Mutations in a nanobody designed against an actinomycete SpoIIAA-like protein

Target, a SpoIIAA-like protein from Actinomycetes: MENWDQWPLLEVSDGDPASVTSALRSATERQTPFAAVVALTTSEPASRGQEARARVRMLMQIRPGLRRWCRGLAFVLEGDLPEKSLRSADKLWGCPTYTTRDLAQARDWARRALAEDA

Starting nanobody (VHH): EVQLLESGGGEVQPGGSLRLSCAASGFIFDDNDMSWYRQAPGKQREWVSTIDDDGSTDYAESVKGRFTISRDNAKNTLYLQMSSLRAEDTAVYYCATEINLRGLFYGSESVSYWGQGTLVTVKP

Predicted starting complex, target first:
Amino acid sequence: MENWDQWPLLEVSDGDPASVTSALRSATERQTPFAAVVALTTSEPASRGQEARARVRMLMQIRPGLRRWCRGLAFVLEGDLPEKSLRSADKLWGCPTYTTRDLAQARDWARRALAEDA
Amino acid sequence: EVQLLESGGGEVQPGGSLRLSCAASGFIFDDNDMSWYRQAPGKQREWVSTIDDDGSTDYAESVKGRFTISRDNAKNTLYLQMSSLRAEDTAVYYCATEINLRGLFYGSESVSYWGQGTLVTVKP
Repeated sequence: MENWDQWPLLEVSDGDPASVTSALRSATERQTPFAAVVALTTSEPASRGQEARARVRMLMQIRPGLRRWCRGLAFVLEGDLPEKSLRSADKLWGCPTYTTRDLAQARDWARRALAEDA
Repeated sequence: EVQLLESGGGEVQPGGSLRLSCAASGFIFDDNDMSWYRQAPGKQREWVSTIDDDGSTDYAESVKGRFTISRDNAKNTLYLQMSSLRAEDTAVYYCATEINLRGLFYGSESVSYWGQGTLVTVKP
């Protein structure tokens, strides 16, 4: 589910990889600074082989727009993440990232990222 | 699309040196760890060396002190300088990268990409 009501803060709560990528692409197409909160689901993993490669290709297509327009991308996650994955996330997405288990913390961080750039 | 292309293989005498290159495209080269693997005839593929995106290096014990991995981010090129070569270094050498998808979506561990390989033969 995409929530644009608080634009330039976008919220995506679906966790489906294709839906997240599509929402972020749409945000970059507005060609104005934004931030996003992405709530990842605990649904079963779906990506292997060709599907996983397709996700990499889609990310590489949107990454230039994220680098230019996204001031912060905050993930709301369940469970633990390896420290190395967290350090790599900024480089992968091309923009500042943040992870937390708390939706309110994610929103606060994303709004601060926007305000610091404005 | 991700492409990795190795070059620089050939025949060499024991104790000799070779420099392998890997031209990379279709991904953010300087943001990804890059690795060399090798596969000797009749053997399983084995890890040789990795260079992280920040330049940190690691080596298999069998090649420490003889092989040096490096990268040139301006040229999107990975290198393996091999010296003091031995017969047991004879193998097809592969350039590889692994993109970790856990930071995108739970459940996916990684996607590996491989070159076609370049043959190194150390004469008996």

The site is largely helical. It combines hydrophobic target residues (Ala52, Val56, Leu59, Leu92, Trp93) with basic ones (Arg53, Arg55, Arg63, Lys91), and the starting binder meets it mainly through CDR3. All structures and outcomes are computed, and none of these nanobodies has been made or assayed. Numbering is sequential along each chain and follows no antibody scheme. Each step mutates the working design, the best so far, and is compared with it.

Step 1. L104I+S108K, in CDR3, is inferior by the score. Leu104 rests against target Leu59, Leu92 and Trp93, and binder Ser108 hydrogen-bonds to target Arg55. Isoleucine branches closer to the backbone and lysine may repel the arginine, but the variant cannot be placed reliably enough to check either idea.

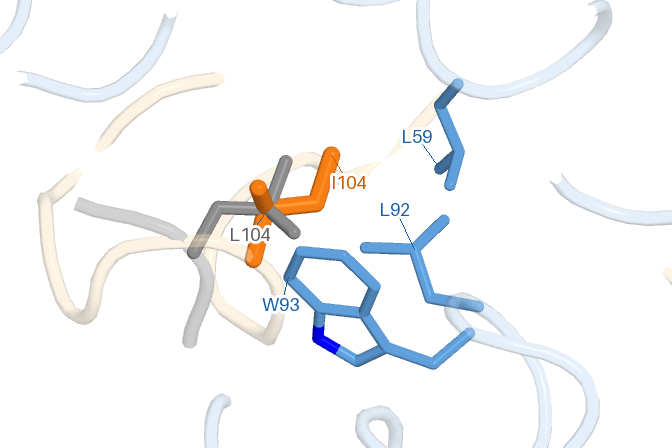
L104I beside target Leu59, Leu92 and Trp93, with the old side chain gray, the new one orange and target residues blue. Throughout, dashed lines are the polar contacts of just the one model drawn; only those that persist from model to model count as bonds in the text.

Step 2. I28P+S108M scores about level and is not retained. In CDR1, Pro28 keeps the contact of Ile28 with target Arg63 and adds target Met60. In CDR3, Met108 gives up the hydrogen bond to target Arg55 and only grazes target Ser47. Binder Val111 gains target Val56 while binder Leu104 loses target Leu59, so gains and losses may cancel.

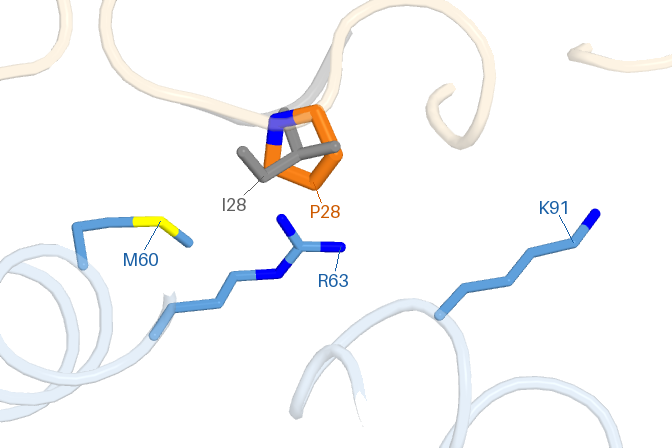
I28P with target Met60, Arg63 and Lys91.

Step 3. The CDR3 mutations R102I+L104I+Y106V give an inferior score. Arg102 only brushes the target, whereas Leu104 lies in the hydrophobic patch around target Trp93 and Tyr106 leans on target Leu40. Three β-branched residues could constrain the loop, although its new position is uncertain.

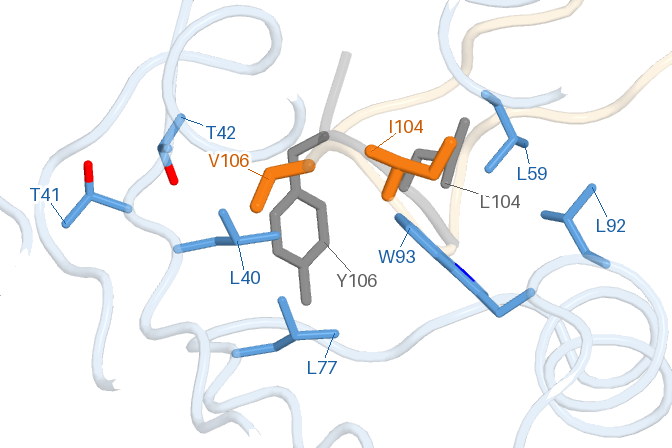
Y106V and L104I with target residues including Leu40, Leu59, Leu92 and Trp93.

Step 4. D31Y+D52Y+F105Q is inferior to the working design. Tyrosine removes the charge with which CDR1 Asp31 pairs with target Arg63. Neither Asp52 in CDR2 nor Phe105 in CDR3 has a stable contact to lose. The salt bridge is one possible cause, but no dependable model of the variant emerges.

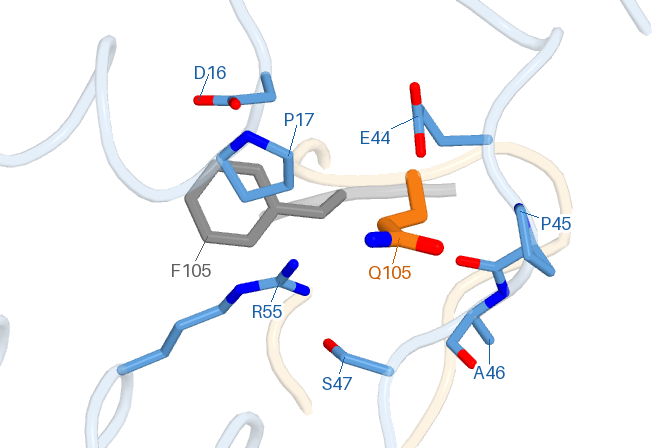
F105Q with target residues including Pro17, Pro45 and Arg55.

Step 5. With I28V+R102V the score is essentially unchanged, and the starting design stays. Valine shortens the CDR1 side chain lying against target Arg63, and also replaces a CDR3 arginine that skims target Pro82 and Ser85. The pair seems tolerated, though its contacts are unresolved.

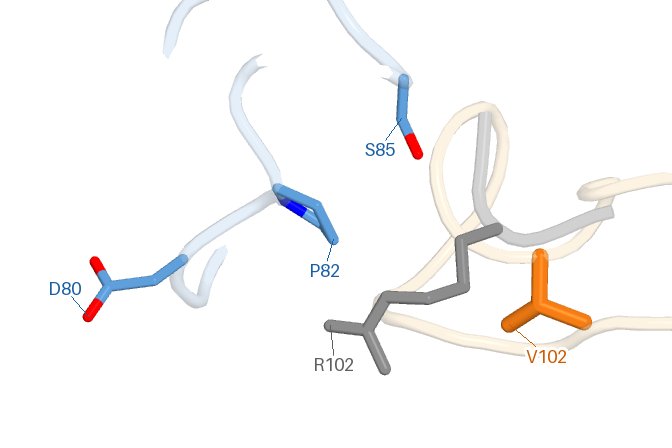
R102V with target Asp80, Pro82 and Ser85.

Step 6. Y106P+G107K+S108P proves inferior by the score. This CDR3 stretch loses the ring that meets target Leu40, a flexible glycine near target Pro45 and the serine that bonds to target Arg55. Two prolines probably stiffen the loop, but the prediction settles on no clear arrangement.

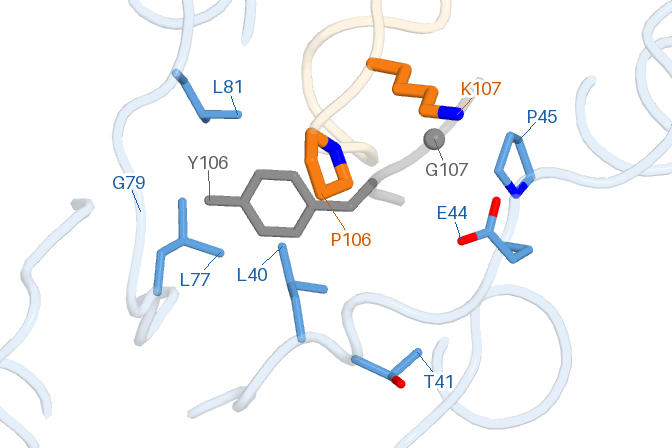
Y106P and G107K with target residues including Leu40, Pro45 and Leu77.

Step 7. By the score, D31R+N100H+Y106F is inferior. Arg31 reverses the CDR1 charge facing target Arg63, which may cause repulsion. In CDR3, histidine replaces an asparagine with only glancing contacts, and phenylalanine removes the hydroxyl of Tyr106. The modelled complex is too uncertain to show which change matters.

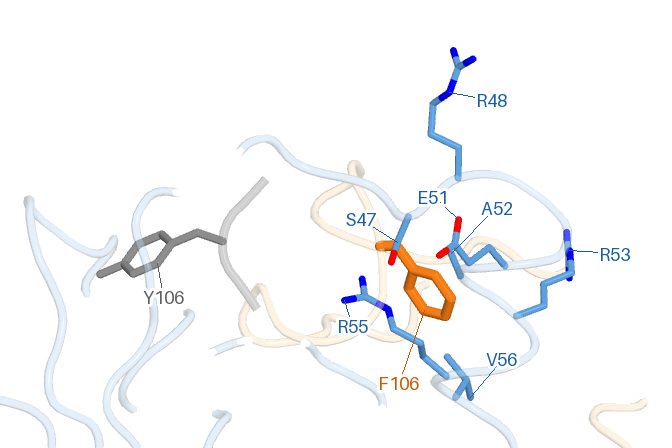
Y106F, with the variant laid onto the earlier design's pose, and target residues including Ala52, Arg53 and Arg55.

Step 8. F27Y+S108M also ranks as inferior. CDR1 Phe27, in marginal contact with target Met60, gains a hydroxyl, while CDR3 loses the serine bonded to target Arg55. S108M also appears in the level result of step 2, and without a trustworthy pose the contacts do not explain the difference.

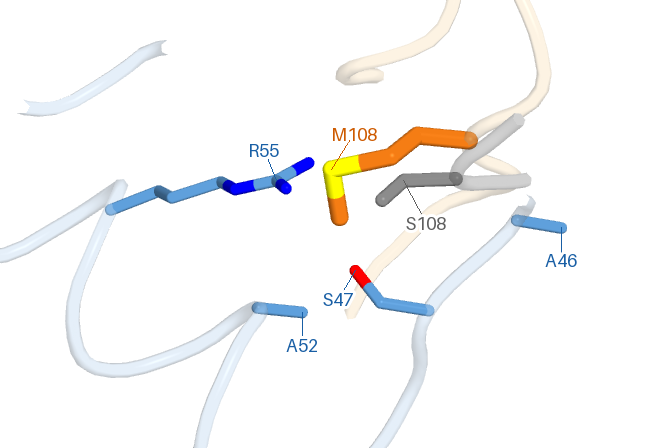
S108M with target Ala46, Ser47, Ala52 and Arg55.

Step 9. I28V+D31V, in CDR1, is far superior by the score and becomes the working design. Val28 touches target Met60 as well as Arg63. Binder Val31 gives up the salt bridge to target Arg63 and sits against target Ser88 and Lys91. Elsewhere, CDR2 Asp53 trades its salt bridge with target Lys91 for bridges to Lys84 and Arg87, and CDR3 Phe105 reaches target Trp93. Compact nonpolar side chains may let CDR1 settle against the helices. The level result with I28V in step 5 hints at a role for D31V, but neither mutation is tested alone.

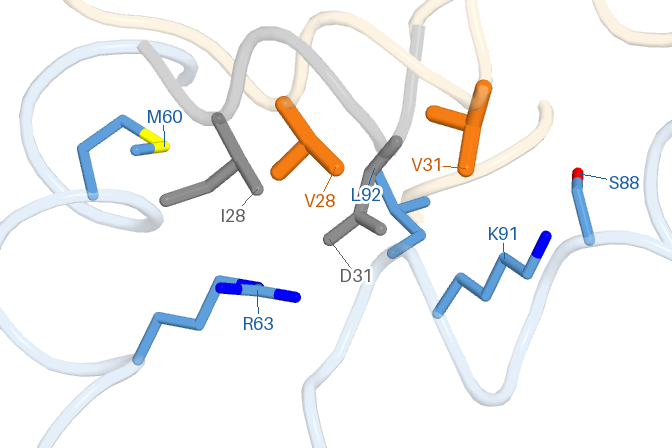
I28V and D31V with target Met60, Arg63, Ser88, Lys91 and Leu92.

Step 10. F27I+F105V is inferior to this new working design. CDR1 position 27 still only grazes target Met60, and CDR3 Val105 keeps the contact with target Trp93. Binder Leu104 even gains a backbone hydrogen bond to that tryptophan. The contacts do not account for the decline, although valine offers less hydrophobic surface than phenylalanine.

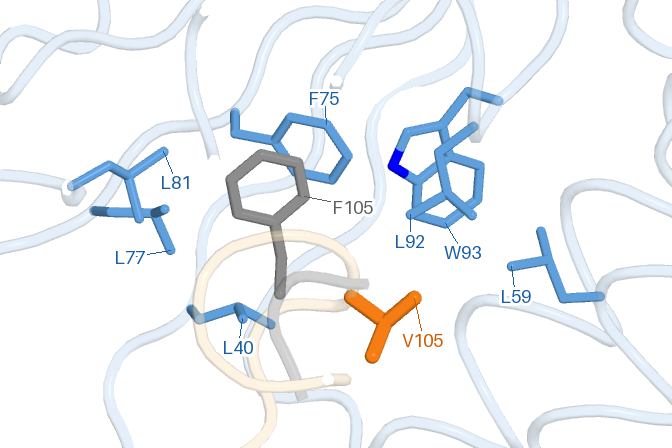
F105V with target residues including Phe75, Leu77, Leu81 and Trp93.

Step 11. V28L+Y106Q yields a far inferior score. In the working design, Val28 fits against target Met60 and Arg63, and binder Tyr106 now lies on target Pro17 and Arg55 and hydrogen-bonds to target Thr21. Leucine may fit the first spot poorly, and glutamine may be too polar for the second. The variant's own placement is unreliable.

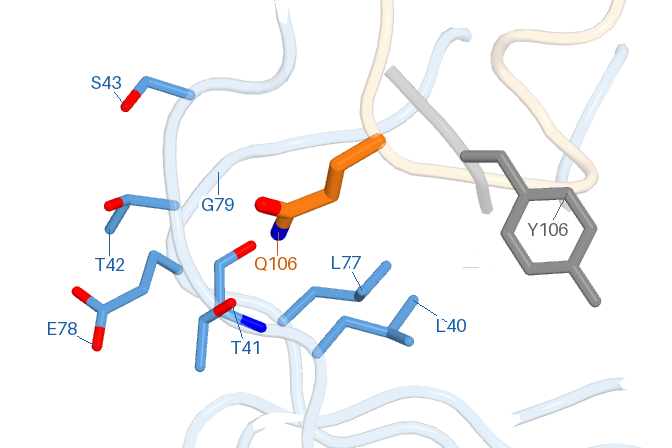
Y106Q with target residues including Leu40, Thr42 and Leu77.

Step 12. The CDR3 pair Y106P+S112D is inferior by the score. Pro106 touches target Leu77 in place of the tyrosine's partners, Pro17, Thr21 and Arg55. Binder Asp112 keeps the backbone hydrogen bond to target Arg53 but adds no salt bridge. Binder Ser108 regains its bond to target Arg55, while binder Leu101 loses target Ala52. The lost contacts plausibly outweigh the new ones.

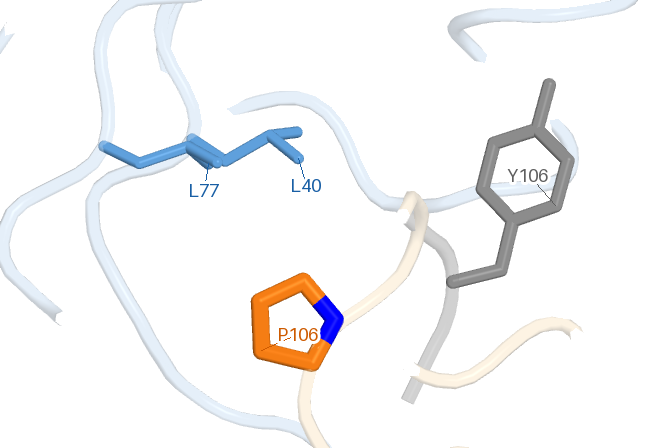
Y106P, with the old binder laid onto the new pose, and target Leu40 and Leu77.

Step 13. G103R+L104S+Y106L, all in CDR3, scores as far superior and is carried forward. Where Gly103 has no stable contact, Arg103 lies along target Lys84 and Ser85 and hydrogen-bonds to target Ser88, despite the lysine's like charge. Binder Ser104 gives up target Leu92 but stays on target Trp93 and forms a backbone hydrogen bond with it. Binder Leu106 loses the bond to target Thr21, nestles among target Pro17, Leu59 and Trp93, and makes a backbone hydrogen bond with target Arg55. Binder Val31 picks up target Leu92, while binder Phe105 leaves target Trp93 and binder Asp53 loses target Arg87. A smaller residue at 104 may make room for Leu106 in the hydrophobic patch, but the credit belongs to the set.

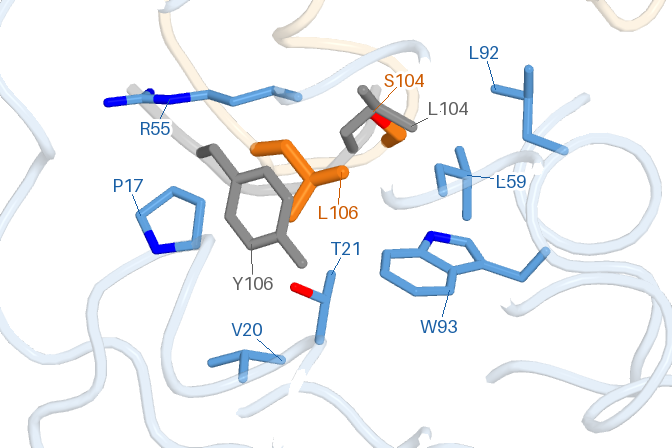
Y106L and L104S with target residues including Pro17, Arg55, Leu59 and Trp93.

Step 14. V31I+R103P+S104I is far inferior by the score. CDR1 Ile31 keeps the partners of valine, but the binder shifts. In CDR3, Pro103 meets target Phe75 and Leu81 instead of Lys84, Ser85 and Ser88. Binder Ile104 touches target Val20 and Trp93 without the backbone hydrogen bond, and framework Glu1 loses its salt bridge to target Arg57. The new hydrophobic contacts apparently fail to make up for the polar ones lost.

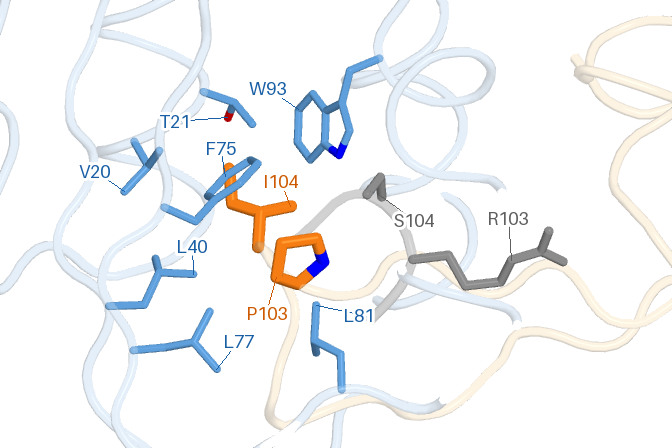
R103P and S104I, with the old binder laid onto the new pose, and target residues including Val20, Phe75, Leu81 and Trp93.

Step 15. For F105D+G107P, in CDR3, the score is far inferior. Phe105 by now occupies a largely hydrophobic pocket of target Phe75, Leu77, Leu81, Ala89 and Thr99. Aspartate, which is costly to bury, only skims target Gly79 and Pro82, and binder Pro107 loses the glycine's light contact with target Arg55. The binder shifts, and its Ser104 no longer hydrogen-bonds to target Trp93. Both loss of the ring and a stiffer backbone may contribute.

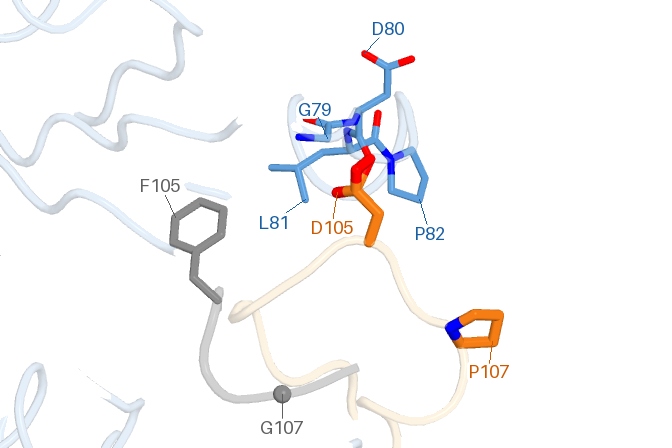
F105D and G107P, with the old binder laid onto the new pose, and target Gly79, Asp80, Leu81 and Pro82.

The best design overall comes from step 13 and carries I28V+D31V+G103R+L104S+Y106L. It is far superior to the start by the score, and its interface is predicted with moderate confidence.

Final nanobody: EVQLLESGGGEVQPGGSLRLSCAASGFVFDVNDMSWYRQAPGKQREWVSTIDDDGSTDYAESVKGRFTISRDNAKNTLYLQMSSLRAEDTAVYYCATEINLRRSFLGSESVSYWGQGTLVTVKP

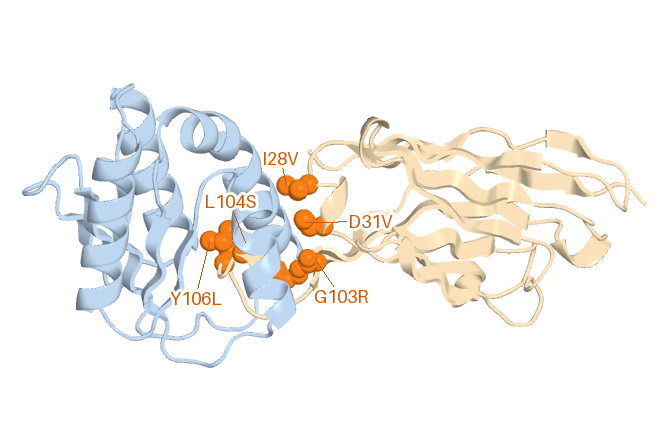
The whole final complex, with the target pale blue, the binder pale orange and side chains that differ from the start as orange spheres.

The predictions favor a binder whose CDR3 covers the target's hydrophobic surface, with an aromatic residue at 105 against target Phe75, Leu77 and Leu81, and leucine at 106 against target Leu59 and Trp93. Beside these they favor a small residue at 104 and a long, hydrogen-bonding one at 103. In CDR1, compact valines suit positions 28 and 31. Acidic binder residues complement the basic surroundings: Glu1 pairs with target Arg57, Asp30 with target Lys91, and Asp33 and Asp53 with target Lys84. Binder Ile99, Leu101, Val111, Ser112 and Tyr113 hold the target helix from Ala52 to Val56 in both the starting and final designs.

The predictions disfavor combinations that put proline into CDR3, isoleucine at 104, a smaller or polar residue at 105, or tyrosine or arginine at 31. Because every step changes several residues, these preferences for single positions remain inferences.